# Changes to a nanobody against a periplasmic lipoprotein

Periplasmic lipoprotein, the target: MLNFKSLVLSASALLLLSGCANQNQQMQREAVMERNQAFSVDKVNFVDDMDVLVSDIKLFSENGFLKVMVEFMNADDGKKRDFVYQIEWYDANGQLKESTSWRPKSVIGNQKVKIMEAATMPSIVDYKLIISTKK

Starting nanobody, numbered sequentially along the chain: QVQLQESGGGLVQPGGSLRLSCAASGSISKANRMGWYRQPPGKQREWVATINKKDKKFYADSVKGRFAISRDNAKNTVYLQMNDLKPEDTAVYYCNAMKGGKNSWGQGTQVTVSS

A model of the two together, with the target as the first chain:
């Protein structure tokens, strides 16, 4: 026969064990994300010739979801460049889980612009960035 | 497609300088852009510097002020002058060209900065 004190202590012990397991899983996911951060060049696919380049990519976890910051730079003589980009989201097994729509962006010549994209599932730990000119 | 070959790497002490060269087999004057990337030990390839068709030059923040990209179209060669070298600059350096929507890469040249 469980009394109220015993039930409360049991629930607290279960919450603590859950919290420790969640922190360990979070640390493991963050280690995978840190490894994937270092692979930024191979994660970028340009569909066609363009004067925009990717100058930086950073990965981090927020509320259990992968977020990616991408810095674009216009490598042209000062002209504004319009382009579209798409993110493909991957799980730890390398399986494609989701693709964003094509998203338009512009960057003024000799300047940089940053975007932030967030995965929709906590199982996503990796990405690919696809960039194309807008017709 | 452009074929690329890097040279000029080596072992240098911190604070030293090296000049990398990238010889191209085809005309580089028509390439959309050319650049240098590097792959540090245990890391993936990262962007270092770019020069476009109009000789405008762009640098990663980590090398700005220390590295200078240039090219000589008559010699079909792109250069990377690296000054004030630091241990974190240790990497295989790759030359890159984008021409006709295609990226070409060289085989790489090793730069090691160590005392």
């Amino acid at each position: 026969m469980l009394n109220f004190k015993s039930l409360v202590l049991s629930a607290s012990a279960l919450l603590l064990l859950s919290g420790c397991a969640n922190q360990n899983q979070q640390m493991q996911r963050e280690a995978v994300m840190e490894r994937n951060q270092a692979f930024s060049v191979d994660k970028v696919n340009f569909v066609d010739d363009m004067d925009v380049l990717v100058s930086d990519i950073k990965l981090f976890s927020e509320n259990g979801f992968l977020k990616v910051m991408v810095e674009f730079m216009n490598a042209d003589d000062g002209k504004k460049r319009d382009f579209v980009y798409q993110i493909e989201w991957y799980d730890a097994n390398g399986q494609l889980k989701e693709s964003t729509s094509w998203r338009p962006k512009s960057v003024i010549g000799n300047q940089k612009v940053k975007i932030m994209e967030a995965a929709t599932m906590p199982s996503i730990v990796d990405y690919k960035l696809i960039i194309s000119t807008k017709k | 497609q452009v074929q690329l070959q890097e040279s000029g790497g080596g072992l240098v002490q911190p604070g030293g300088s090296l000049r990398l060269s990238c010889a191209a087999s085809g005309s580089i004057s028509k390439a959309n852009r050319m650049g240098w990337y590097r792959q540090p030990p245990g890391k993936q390839r990262e962007w270092v510097a770019t020069i476009n068709k109009k000789d405008k030059k762009f640098y990663a923040d980590s090398v700005k002020g220390r590295f200078a990209i240039s090219r000589d179209n008559a010699k079909n060669t792109v250069y990377l002058q690296m000054n004030d070298l630091k241990p974190e600059d240790t990497a295989v350096y790759y030359c890159n060209a984008m021409k006709g929507g295609k990226n070409s890469w060289g085989q790489g040249t090793q730069v090691t900065v160590s005392s």

Every structure and binding outcome described here is predicted by computation rather than measured.

## Valine in place of Phe58

What does valine do in place of the nanobody's Phe58, a CDR2 residue resting against the target's Met73, Ala75 and Asn110?

The predicted effect is negative, and the mutant has no reliably modelled binding position. In this setting, the interface may depend on the ring's broad surface.

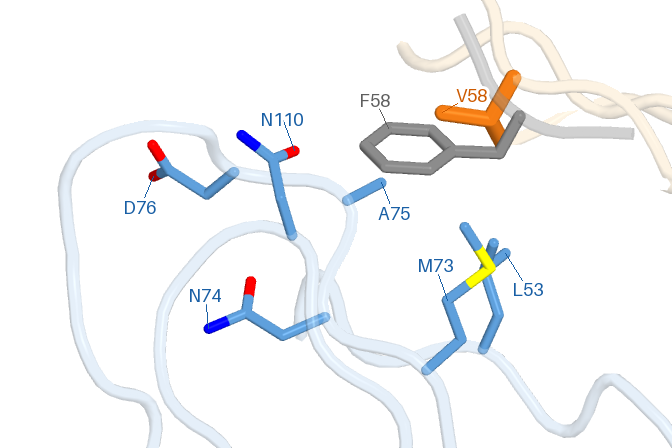
Valine in place of Phe58 near the target's Met73, Ala75 and Asn110, with the old side chain gray, the new one orange and target residues blue. Throughout, dashed lines are the polar contacts of just the one model drawn; the text counts only contacts that most of the models share.

## Alanine in place of Asn32, serine in place of Lys56

Asn32 in CDR1 touches the target's Asp49 and hydrogen-bonds to Asp51, while Lys56 in CDR2 only grazes its Asp77 and Asn110. How do alanine and serine, respectively, compare?

Predicted affinity rises sharply, making this the best design so far. Ala32 keeps the Asp49 contact, and Ser56 hydrogen-bonds to Asp77. The nanobody's Trp47 also gains a backbone hydrogen bond with the target's Ser55. Smaller side chains may let the surfaces settle together, though neither change can be credited alone.

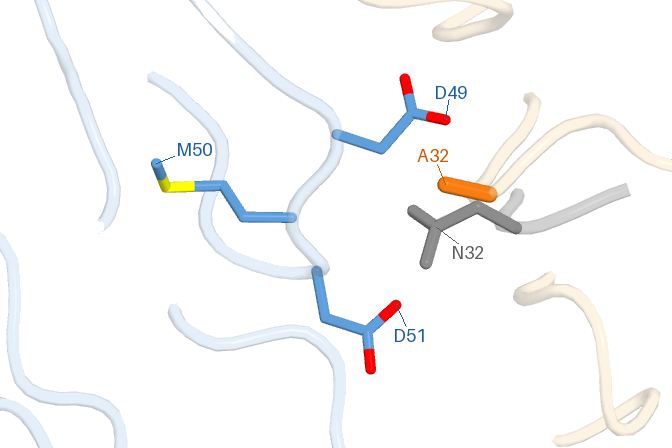
Alanine in place of Asn32, beside the target's Asp49, Met50 and Asp51.

## Lysine in place of Ala32, leucine in place of Met98

Ala32 touches the target's Asp49, and Met98 in CDR3 lies against its Phe46 and Asp49. What happens with lysine at 32 and leucine at 98?

Predicted affinity is essentially unchanged, and neither change is kept. Both new residues reach the target's Met50, and Lys32 forms a salt bridge with Asp51. The cost of pulling charged groups out of water may offset these additions.

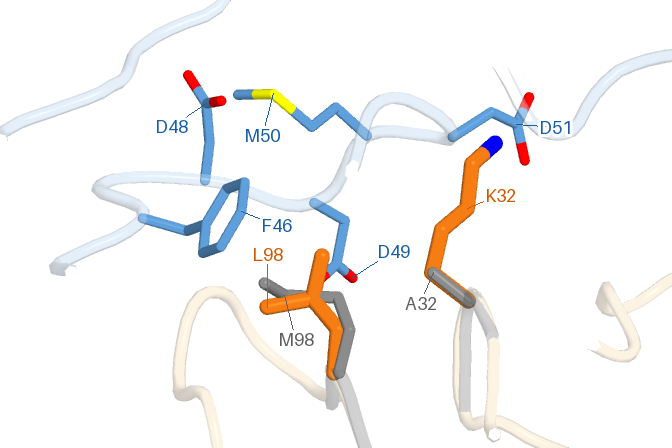
Lysine in place of Ala32 and leucine in place of Met98, with the target's Phe46, Asp49, Met50 and Asp51.

## Glutamate in place of Arg33 and Gly101

Arg33 in CDR1 hydrogen-bonds to the target's backbone at Met50 and Val52 and touches Asp51 and Leu53. Gly101 in CDR3 bonds through its backbone to the target's Asp49. What if both become glutamate?

The predicted effect is strongly negative, and no dependable binding arrangement emerges. Glutamate cannot donate arginine's hydrogen bonds, and the target's nearby aspartates probably repel it.

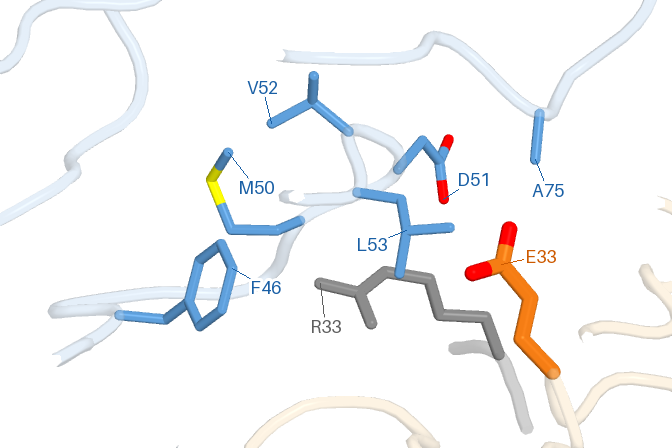
Glutamate in place of Arg33, with the target's Met50, Asp51, Val52 and Leu53.

## Proline in place of Arg33

What follows when proline alone replaces Arg33, with its bonds to the target's Met50 and Val52?

Predicted affinity falls steeply. Pro33 merely brushes the target's Asp51, and the nanobody shifts, losing the bond from Trp47 to the target's Ser55. Proline lacks both reach and hydrogen-bond donors, which suggests that arginine anchors this region.

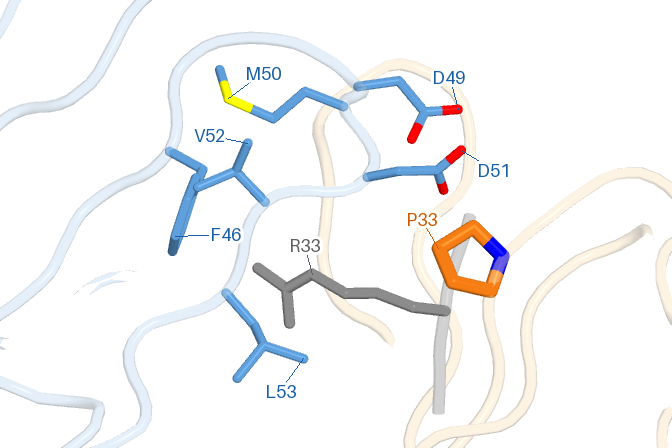
Proline in place of Arg33, near the target's Met50, Asp51 and Val52.

## Threonine in place of Phe58, histidine in place of Lys102

Phe58 now spans the target's Met73, Ala75, Asp76, Asp77 and Asn110, while Lys102 in CDR3 has no lasting contact. How do threonine at 58 and histidine at 102 fare?

The pair has a negative predicted effect. Thr58 retains only Met73 and Ala75, and His102 hardly reaches the target's Asp49. A polar hydroxyl may suit the greasy patch poorly, but the changes are not tested separately.

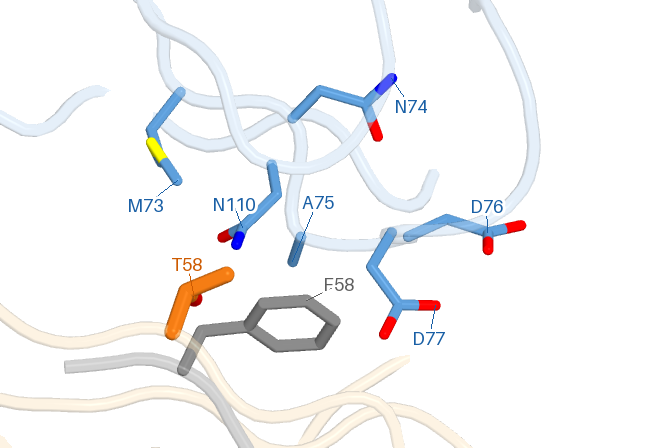
Threonine in place of Phe58, with the target's Met73, Ala75 and Asn110.

## Glutamate in place of Met98, arginine in place of Lys99

Met98 rests on the target's Phe46 and Asp49, and neighbouring Lys99 skims Asp49. What comes of glutamate at 98 and arginine at 99?

Predicted affinity falls a long way, leaving the binding position uncertain. Glutamate is the likelier cause, since it puts negative charge where a hydrophobic side chain meets an aromatic ring and an aspartate.

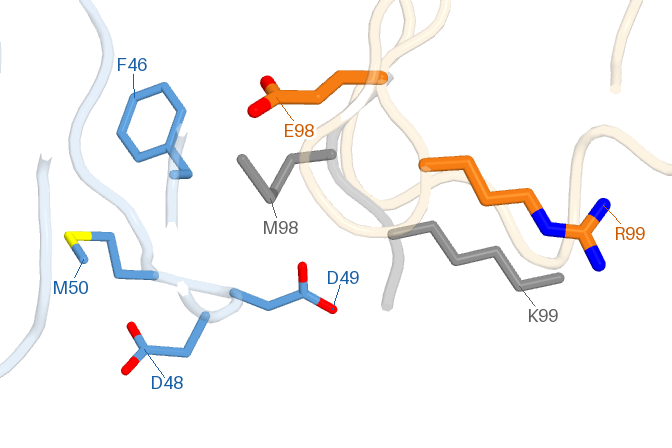
Glutamate in place of Met98 and arginine in place of Lys99, near the target's Phe46 and Asp49.

## Glycine in place of Asn52, proline in place of Ser56

In CDR2, Asn52 hydrogen-bonds to the backbone of the target's Ala75, and Ser56 bonds to its Asp77. What do glycine and proline, respectively, do here?

The result is a large negative predicted effect. Gly52 makes no persistent contact, and Pro56 only grazes the target's Ala75, Asp76 and Asp77. Both polar side chains are gone, and the loop's shape may also suffer.

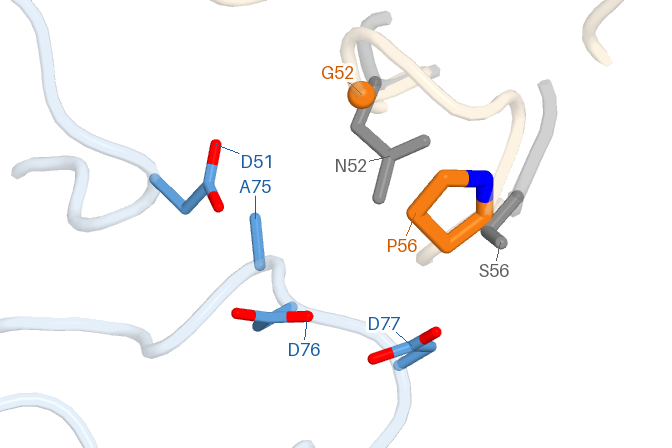
Glycine in place of Asn52 and proline in place of Ser56, by the target's Ala75, Asp76 and Asp77.

## Isoleucine in place of Arg33, arginine in place of Gly101

Arg33 bonds to the target's Met50 and Val52, and Gly101 to its Asp49. What about isoleucine at 33 with arginine at 101?

This mutant's predicted affinity falls markedly. Ile33 touches only the target's Asp51, and Arg101 leans on Val47. Simple surface contact apparently cannot replace the lost hydrogen bonds.

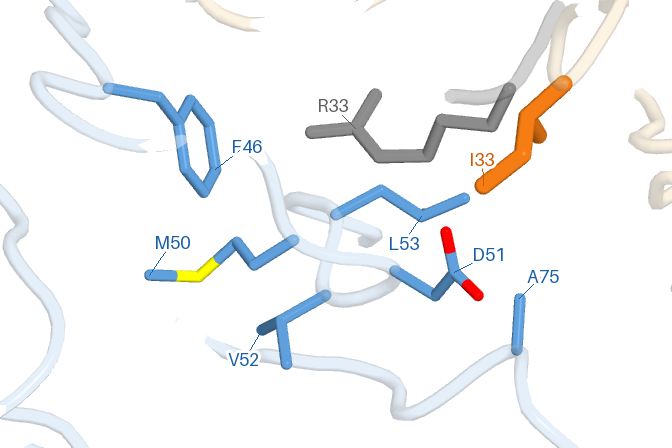
Isoleucine in place of Arg33, with the target's Met50, Asp51 and Val52.

## Asparagine in place of Gly101

What happens when only Gly101, with its backbone bond to the target's Asp49, becomes asparagine?

The predicted effect is heavily negative. Asn101 sits loosely along the target from Phe46 to Asp49 without that bond, and the nanobody's Met98 also loses Asp49. Glycine probably allows a close approach or backbone bend that a side chain hinders.

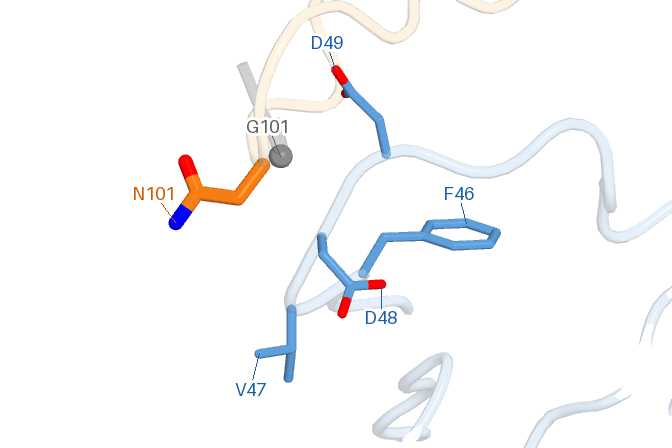
Asparagine in place of Gly101, along the target's Phe46, Val47, Asp48 and Asp49.

## Leucine in place of Ala32 and Phe58

Ala32 meets the target's Asp49, and Phe58 covers its patch around Met73 and Ala75. How does leucine behave at both positions?

A large fall in predicted affinity follows. Leu32 adds the target's Met50 and Asp51, while Leu58 gives up Asp76 and Asp77. The nanobody's Trp47 and Ser56 lose hydrogen bonds too, so the leucines may alter how it sits.

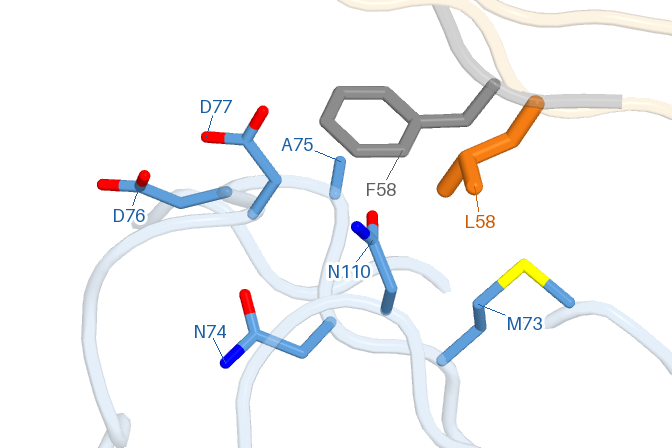
Leucine in place of Phe58, near the target's Met73, Ala75 and Asn110.

## Leucine in place of Lys99, asparagine in place of Gly100

In CDR3, Lys99 lightly touches the target's Asp49, and Gly100 bonds to it through the backbone. What is the effect of leucine at 99 and asparagine at 100?

Predicted affinity rises, and this mutant becomes the best design so far. Both new residues only brush Asp49, and the backbone bonds from the nanobody's positions 100 and 47 disappear. The contacts do not explain the gain.

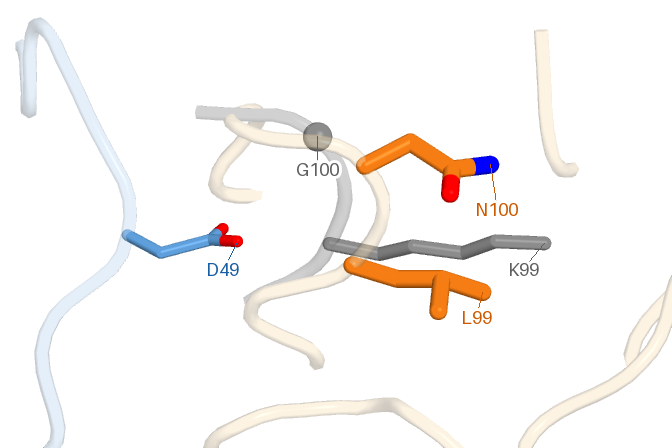
Leucine in place of Lys99 and asparagine in place of Gly100, beside the target's Asp49.

## Valine in place of Phe58, alongside Leu99 and Asn100

Phe58 now contacts the target's Met73, Ala75, Asp76 and Asn110. What does valine do in this version of the nanobody?

Here the predicted effect is positive, and valine is carried forward. Val58 keeps Met73 and Ala75. CDR2's hydrogen bonds rearrange, while Ala32 gains contact with the target's Asp49 and Met50, and Arg33 with its Val52. The smaller residue may let CDR1 settle closer. The same change lowers predicted affinity in the starting design, so its value evidently depends on the surrounding sequence.

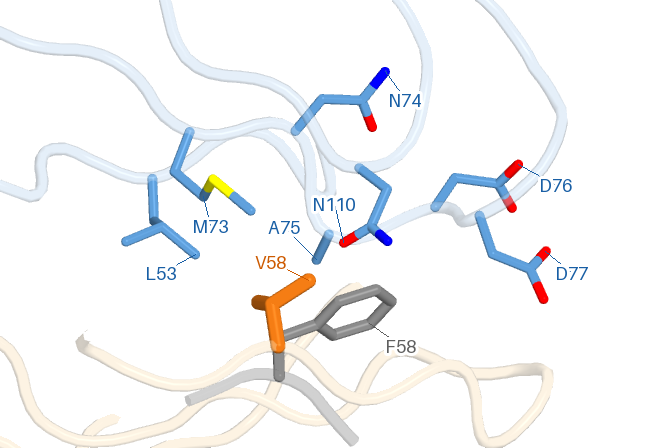
Valine in place of Phe58, with the target's Met73, Ala75, Asp76 and Asn110.

## Histidine in place of Arg33, arginine in place of Gly101

Arg33 now touches the target's Phe46, Asp51, Val52 and Leu53 and bonds to Met50 and Val52, while Gly101 still bonds to Asp49. How do histidine at 33 and arginine at 101 compare?

Predicted affinity falls substantially. His33 keeps only the Met50 bond and the Asp51 contact. Arg101 preserves the backbone bond and adds a salt bridge to the target's Asp48, which seemingly cannot make up for histidine's shorter reach or the loss of glycine.

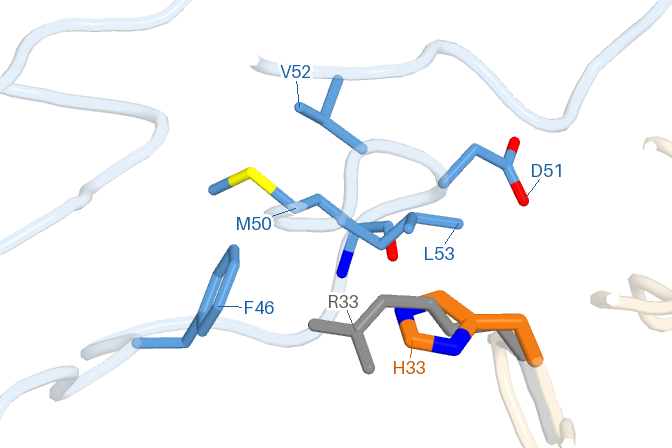
Histidine in place of Arg33, with the target's Phe46, Met50, Val52 and Leu53.

## Arginine in place of Ser56, tyrosine in place of Lys57

Ser56 now bonds to the target's backbone at Ala75 and Asp77 and touches Asp76, while Lys57 grazes Ala75. What do arginine at 56 and tyrosine at 57 bring?

Their predicted effect is strongly negative. Arg56 trades serine's bonds for a salt bridge with Asp77, Tyr57 remains peripheral, and the nanobody's Asn52 loses a bond to the target's Asp76. A long side chain at 56 may hold the loops apart.

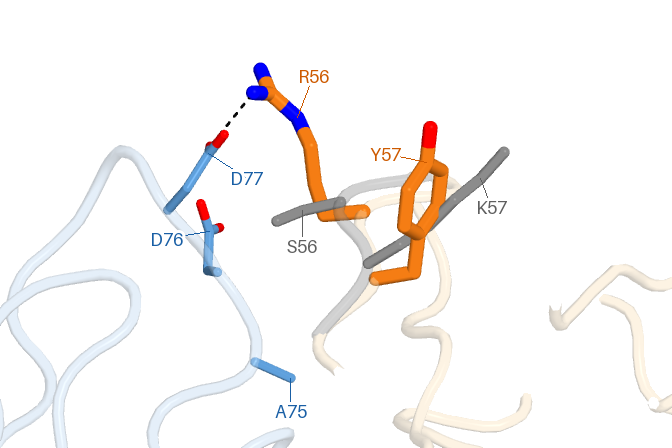
Arginine in place of Ser56 and tyrosine in place of Lys57, near the target's Ala75, Asp76 and Asp77.

## What this target wants from a binder

The best design overall carries Ala32, Ser56, Val58, Leu99 and Asn100. Its interface is confidently modelled, and its predicted affinity is far above that of the start.

Its sequence: QVQLQESGGGLVQPGGSLRLSCAASGSISKAARMGWYRQPPGKQREWVATINKKDSKVYADSVKGRFAISRDNAKNTVYLQMNDLKPEDTAVYYCNAMLNGKNSWGQGTQVTVSS

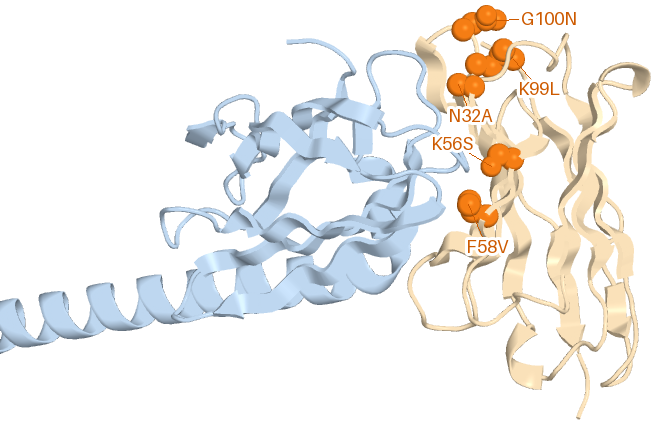
The whole final complex, with the target pale blue, the nanobody pale orange and side chains that differ from the start as orange spheres.

Against the target's stretch from Phe46 to Leu53, the predictions favor arginine at nanobody position 33 to bond with the backbone, glycine at 101 beside Asp49, and a hydrophobic residue at 98 against Phe46. Position 32 is more tolerant, with alanine sufficient.

At the target's loop from Ala75 to Asp77, they favor compact hydrogen-bonding residues, namely Asn52 and Ser56. Position 58 suits a hydrophobic side chain against the target's Met73 and Ala75, with the preferred size depending on the rest of the design. Framework residues Trp47 and Trp105 add contact with the target's Leu53 and Val41, respectively.

The predictions argue against replacing Arg33 or Gly101, placing glutamate near the target's Asp48, Asp49 and Asp51, or giving up close backbone hydrogen bonds for a salt bridge.